The target was an Hpt domain-containing protein from Vibrio, possibly a single domain of a longer chain: MIDIAQLEEMFEGDKELIQALFMAYLDDNSQAESKVQENVTNKNFEQLFFISHTLYGTLFNLCEFDITPNLKQLEEAARDGELSSTEDLTKVLTELPKIEQQMQAYIS

The starting binder was a nanobody (VHH) of 115 residues: QVQLVESGGALVQPGGSLRLSCAASGFTVSTYNMRWYRQAPGKEREWVAGMLSVFGITSYEDSVKGRFTISRDDARNTVYLQMNSLKPEDTAVYYCNVGLLGNYWGQGTQVTVSS

A model of the two together, with the target as the first chain:
Amino acid sequence: MIDIAQLEEMFEGDKELIQALFMAYLDDNSQAESKVQENVTNKNFEQLFFISHTLYGTLFNLCEFDITPNLKQLEEAARDGELSSTEDLTKVLTELPKIEQQMQAYIS
Amino acid sequence: QVQLVESGGALVQPGGSLRLSCAASGFTVSTYNMRWYRQAPGKEREWVAGMLSVFGITSYEDSVKGRFTISRDDARNTVYLQMNSLKPEDTAVYYCNVGLLGNYWGQGTQVTVSS
């Protein structure tokens, strides 16, 4: 989950800017869950590295600090041609849609 | 076309049990990530339970863990939420959601837990 309080502090309470950032994330990453799961299933480590790296950087900059460690583990394992632990993968796949719902609730 | 239809919501007493159903059409429930959300009046919609197609793993929000069970019937293309030991705090509209096809939701089913 995104730390909304910290994100609002970072942007000096500019809610319209935060809404725009969330809209841009949702536009760019609406397929993130399916891409992660597809590449896990197919063991496509090059694509898994790319999507986990991109999601890590994007979410970290939005003050998401709960699954970003798991995304980092997924990225590092994929670089080595391996899957991260089942625990890491489960957390990422379970939490990505909850983060999207958090953003949608903030925008509405 | 993708459709999700929830059913089974009712008025029940605290400590009671209820089973919700989510009948799916337009896709196969076993190949996608299926979830239950709920929304109480004046609150945000919150995740309750999920079933990942990869690994066959179920997961639960902490307040329902041990009381709620997500399951599916592939022959009926239906997902269930078995709710036991119901509390007044579980009162909400319950929604089914499919993850890998974008943001599809059902119309919801009302669960009311009242003494």

The site lay on the target's helices, taking in residues from E33 to T41 and from T86 to A105. In the binder's CDR1, N33 hydrogen-bonded to target E33 and Q37, while R35 formed a salt bridge with E33 and rested against P97. In CDR2, L52 lay against target T90 and L93, S53 hydrogen-bonded to Q37, and F55 covered T86 and L89. From the framework, W47 met target T94 and K98, and E44 reached A105.

Every structure and outcome described here was computed, not measured. Residues are numbered sequentially along each chain, not by an antibody scheme. Each trial edited the binder that was best at the time, the incumbent, and was compared with it.

The first trial, V54I in CDR2, appeared to help predicted binding greatly. Valine had only grazed target Q37, V40, T41 and L93, whereas isoleucine settled against Q37 and V40. Isoleucine keeps valine's branched, nonpolar shape and adds one carbon, which probably let it close a small gap. This variant became the incumbent.

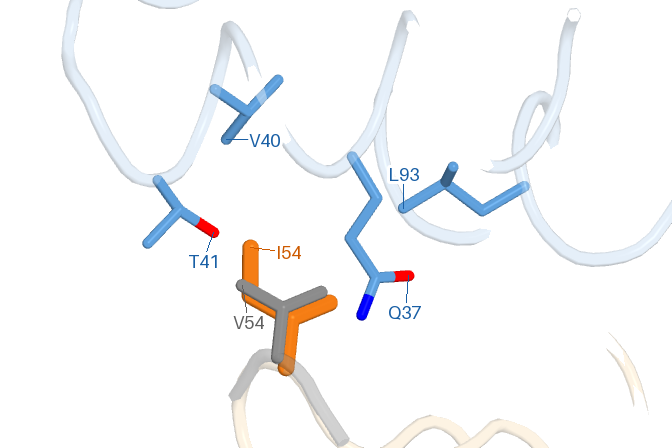
Binder edit V54I is shown with the old side chain in gray, the new one in orange and target residues Q37, V40, T41 and L93 in blue. In every panel, a dashed line is a polar contact in that particular model; the text counts only contacts that most of the models share.

Predicted binding after N33K, in CDR1, was far weaker. The asparagine had hydrogen-bonded to target E33 and Q37, and the lysine variant could not be placed reliably on the target. A positive charge near E33 might look attractive, but lysine is longer and cannot accept hydrogen bonds, so it probably could not replace the compact amide.

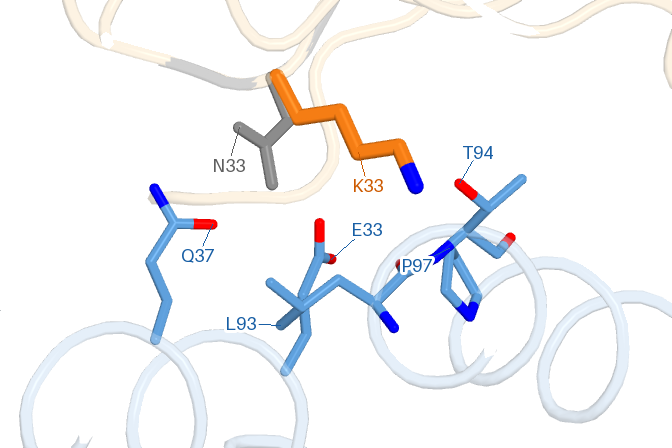
N33K is laid onto the earlier design's pose, beside target E33, Q37, L93, T94 and P97.

With L52M, modelled binding was greatly diminished. The binder's leucine had rested against target T90 and L93, and methionine left no dependable binding arrangement. Both side chains are nonpolar and similar in size, which suggests that leucine's branched shape mattered here.

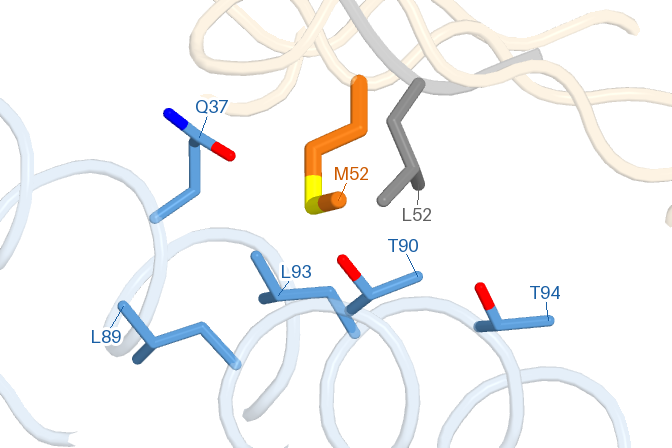
L52M is shown with target Q37, L89, T90, L93 and T94.

The predicted effect of S53A on binding was negative. Removing the binder's hydroxyl removed its hydrogen bond to target Q37, leaving alanine in only faint contact. L100, in the binder's CDR3, also lost the contacts it had in the incumbent with target E33 and S34. The serine may therefore have helped to seat the binder beyond its own loop.

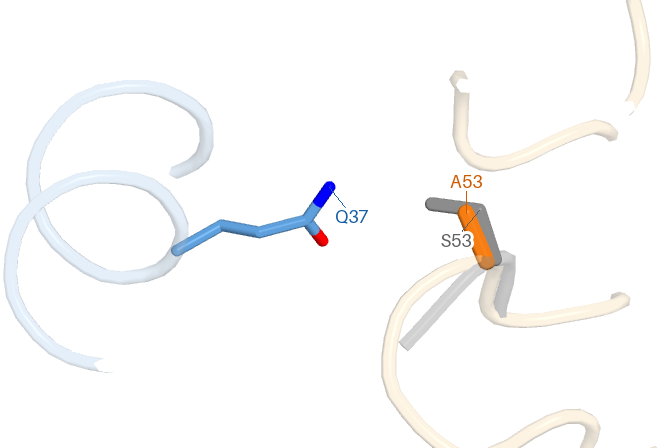
S53A is shown beside target Q37.

N33Y seemed to hurt binding in the prediction. The binder adopted a different pose: in place of asparagine's hydrogen bonds to target E33 and Q37, tyrosine lay against target M10 and F11 and made a backbone hydrogen bond with N61. The ring was probably too bulky for the original polar site, and the new arrangement did not compensate.

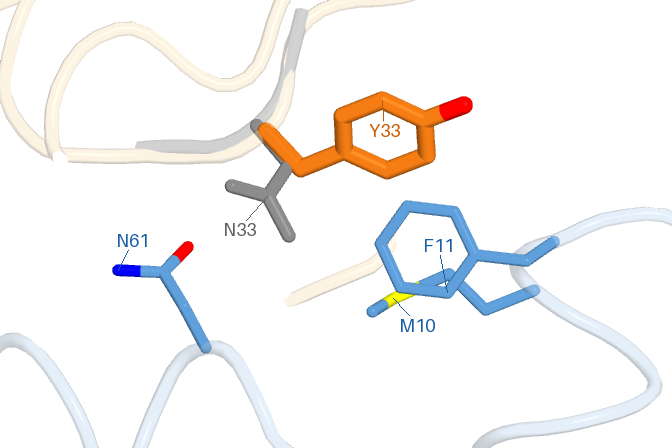
N33Y is shown with target M10, F11 and N61, with the old binder laid onto the new pose.

After I57F, in CDR2, computed binding was much weaker. Isoleucine had only brushed target T86 and T90, and phenylalanine pressed against both, while binder I54 shifted from target V40 to L93. The fuller contact does not itself explain the loss, though a large nonpolar ring may be a poor partner for threonine hydroxyls.

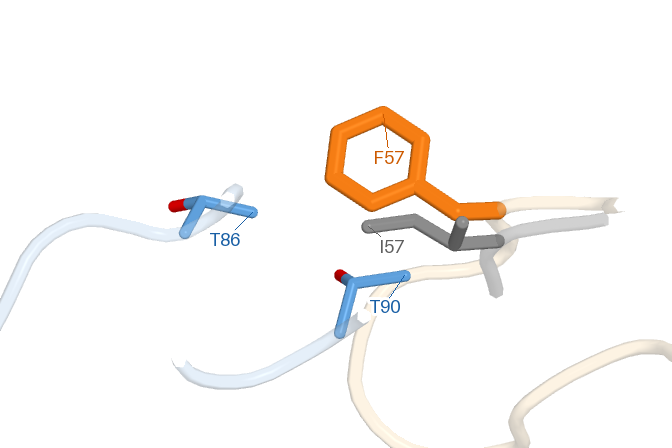
I57F is shown beside target T86 and T90.

The F55W variant showed diminished binding in the model. Tryptophan covered target T86 and L89, as phenylalanine had. Elsewhere, binder E44 made a contact with target A105 that the incumbent lacked, but binder I54 lost V40 and binder L100 lost E33. The larger ring may have tilted the nanobody away from its better fit.

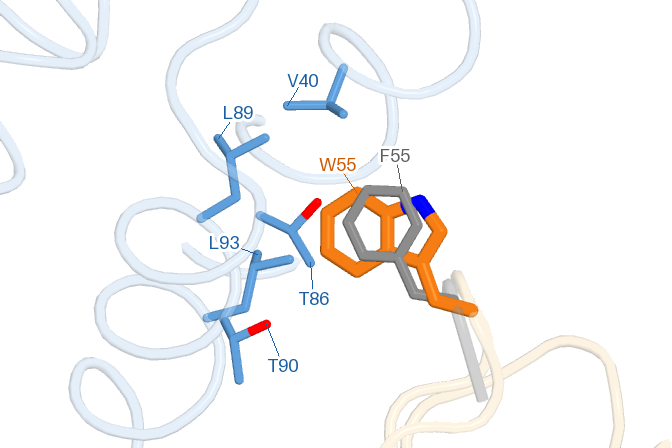
F55W is shown with target V40, T86, L89, T90 and L93.

The effect of F55M on computed binding was strongly negative. Once methionine replaced the ring that lay over target T86 and L89, no convincing complex emerged. Taken with the tryptophan result, this suggested that the patch suited a flat, rigid side chain of about phenylalanine's size.

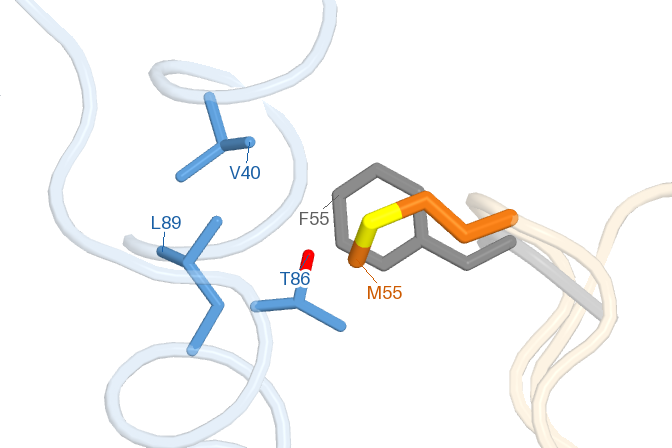
F55M is shown with target V40, T86 and L89.

R35E, in CDR1, appeared to hurt predicted binding severely. Arginine had paired with target E33 and leaned on P97, and the glutamate variant had no trustworthy placement. Reversing the charge removed the salt bridge and would have set one carboxylate near another, a likely source of repulsion.

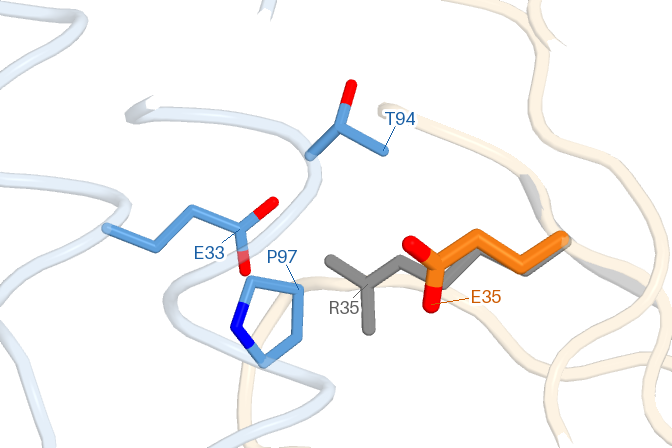
R35E is laid onto the earlier design's pose, beside target E33, T94 and P97.

Modelled binding after I54T was far weaker. The binder's isoleucine had fitted against target Q37 and V40, whereas with threonine the position of the binder became uncertain. Threonine is also branched near the backbone, but it is shorter and polar, so it probably offered too little hydrocarbon surface.

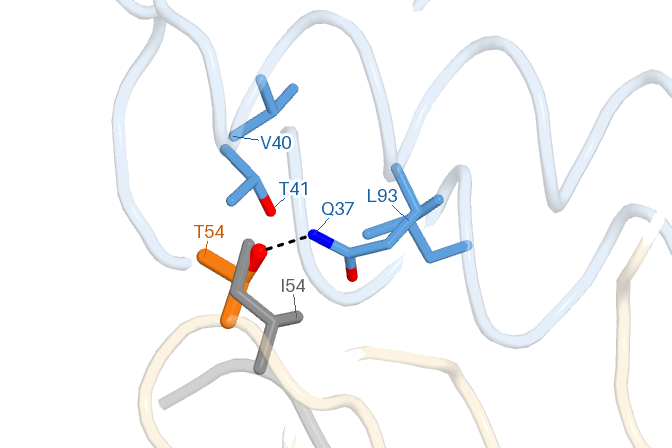
I54T is shown with target Q37, V40, T41 and L93.

With I54P, predicted binding was sharply diminished. No reliable pose remained to replace the one in which isoleucine met target Q37 and V40. Proline lacks isoleucine's reach and constrains the backbone, so it may also have distorted the loop that carried binder L52, S53 and F55.

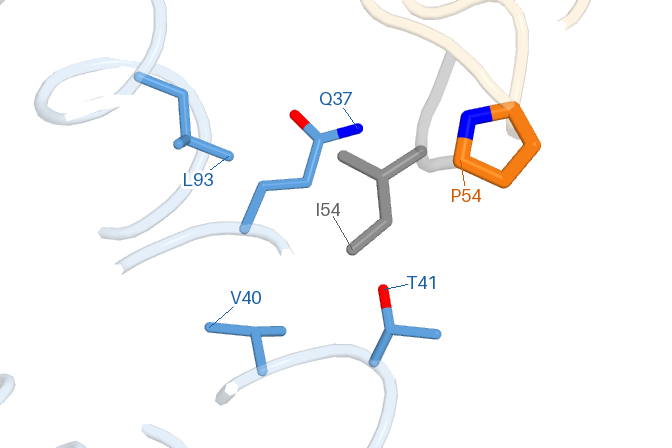
I54P is laid onto the earlier design's pose, beside target Q37, V40, T41 and L93.

R35D had a strongly negative effect on modelled binding. As with glutamate, the variant failed to settle convincingly on the target. Aspartate could not replace arginine's salt bridge to target E33, and it was probably too short to reach P97.

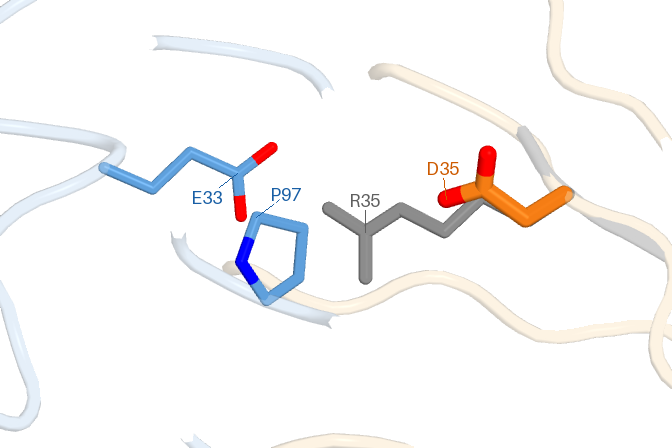
R35D is laid onto the earlier design's pose, beside target E33 and P97.

I57Y seemed to hurt computed binding. Tyrosine lay against target T86 and T90, which isoleucine had scarcely reached, and binder I54 again exchanged target V40 for L93. The loss was smaller than with phenylalanine, perhaps because a hydroxyl made the ring more compatible with these polar neighbors.

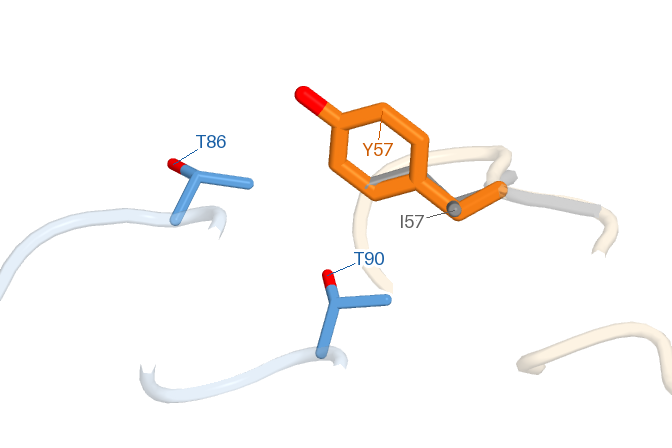
I57Y is shown beside target T86 and T90.

Predicted binding after I57T was stronger. Isoleucine's marginal contact with target T86 and T90 gave way to a hydrogen bond from threonine to T90. Binder I54 moved from target V40 to L93, but it had done so with both aromatic replacements too, so the gain more plausibly came from a small side chain with a well-placed hydroxyl. This variant, carrying V54I/I57T, became the incumbent.

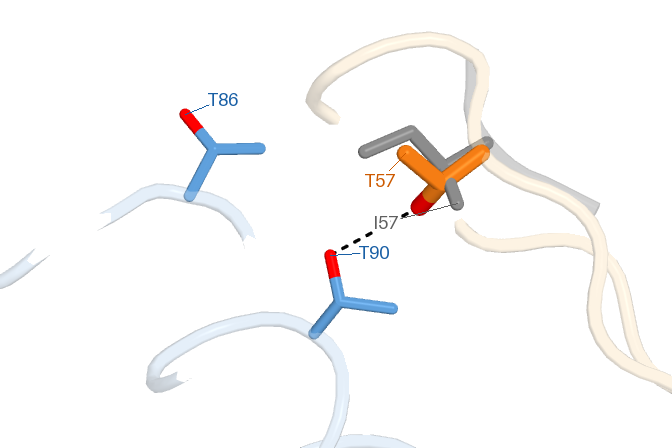
I57T is shown beside target T86 and T90.

With G99A, in CDR3, modelled binding was greatly diminished. Alanine, like glycine, made only slight contact with target E33. However, neighboring binder L100 lost target E33 and S34, and the more distant hydrogen bond from binder T57 to target T90 disappeared. The loop may have needed glycine's backbone freedom, or lacked room for even a methyl group.

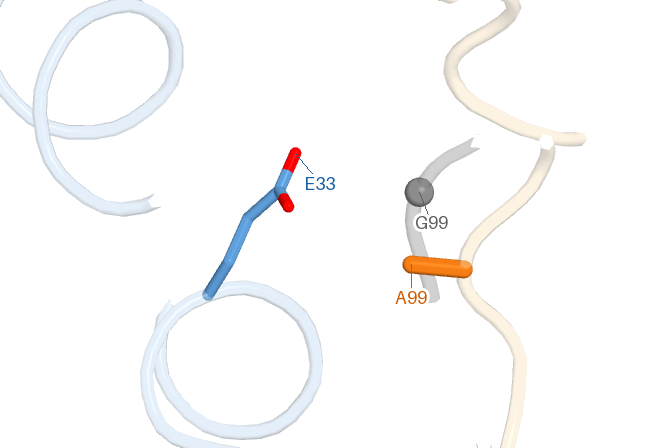
G99A is shown beside target E33.

The predicted effect of R35M was strongly negative. The salt bridge to target E33 was gone, and methionine only skimmed T94 and P97. Binder Y37 and W105 came to rest against target Q101, and binder N103 hydrogen-bonded to it, while binder I54 lost target L93. Since this neutral replacement fared badly, as the acidic ones had, the common cause was probably the loss of arginine's charge and reach, not repulsion alone.

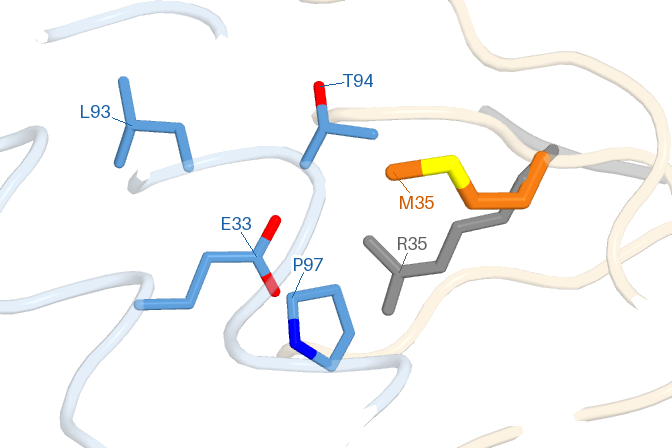
R35M is shown with target E33, L93, T94 and P97.

The best design overall carried V54I/I57T. Its predicted binding was far better than that of the starting nanobody, although its modelled interface was only moderately certain. Its sequence was: QVQLVESGGALVQPGGSLRLSCAASGFTVSTYNMRWYRQAPGKEREWVAGMLSIFGTTSYEDSVKGRFTISRDDARNTVYLQMNSLKPEDTAVYYCNVGLLGNYWGQGTQVTVSS

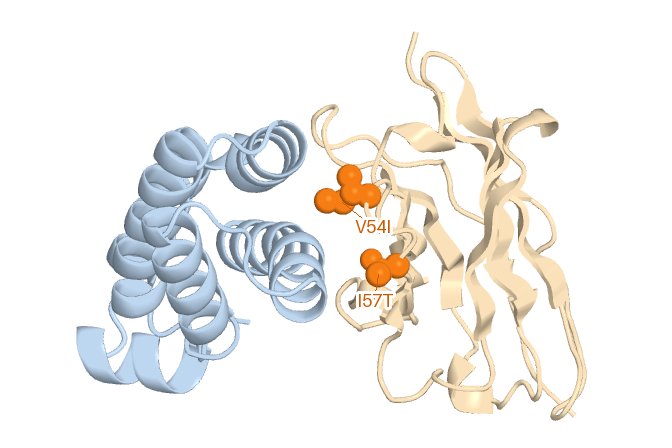
The whole final complex is shown with the target in pale blue, the binder in pale orange and the side chains that differ from the start as orange spheres.

Around target E33 and Q37, the predictions favored precise polar partners on the binder: arginine at 35 for the salt bridge, a compact asparagine at 33 and serine's hydroxyl at 53. Beside these, they favored nonpolar side chains of particular shapes: leucine at 52 against target T90 and L93, isoleucine at 54 against Q37 and L93, and phenylalanine at 55 over T86 and L89. At binder position 57 they preferred a small threonine able to hydrogen-bond to target T90, and at 99 they preferred glycine. Binder W47, against target T94 and K98, and binder L100, against E33 and S34, completed the interface, but neither was varied.

The predictions argued against acidic residues or methionine at binder position 35, long or bulky residues at 33, and loss of the hydroxyl at 53. They also disfavored methionine at 52 or 55, tryptophan at 55, threonine or proline at 54, aromatic rings at 57 and alanine at 99. Added bulk was no guarantee of stronger predicted binding. What the models rewarded on this target was a modest adjustment of size or polarity where contact had been loose, with the established polar bonds left intact.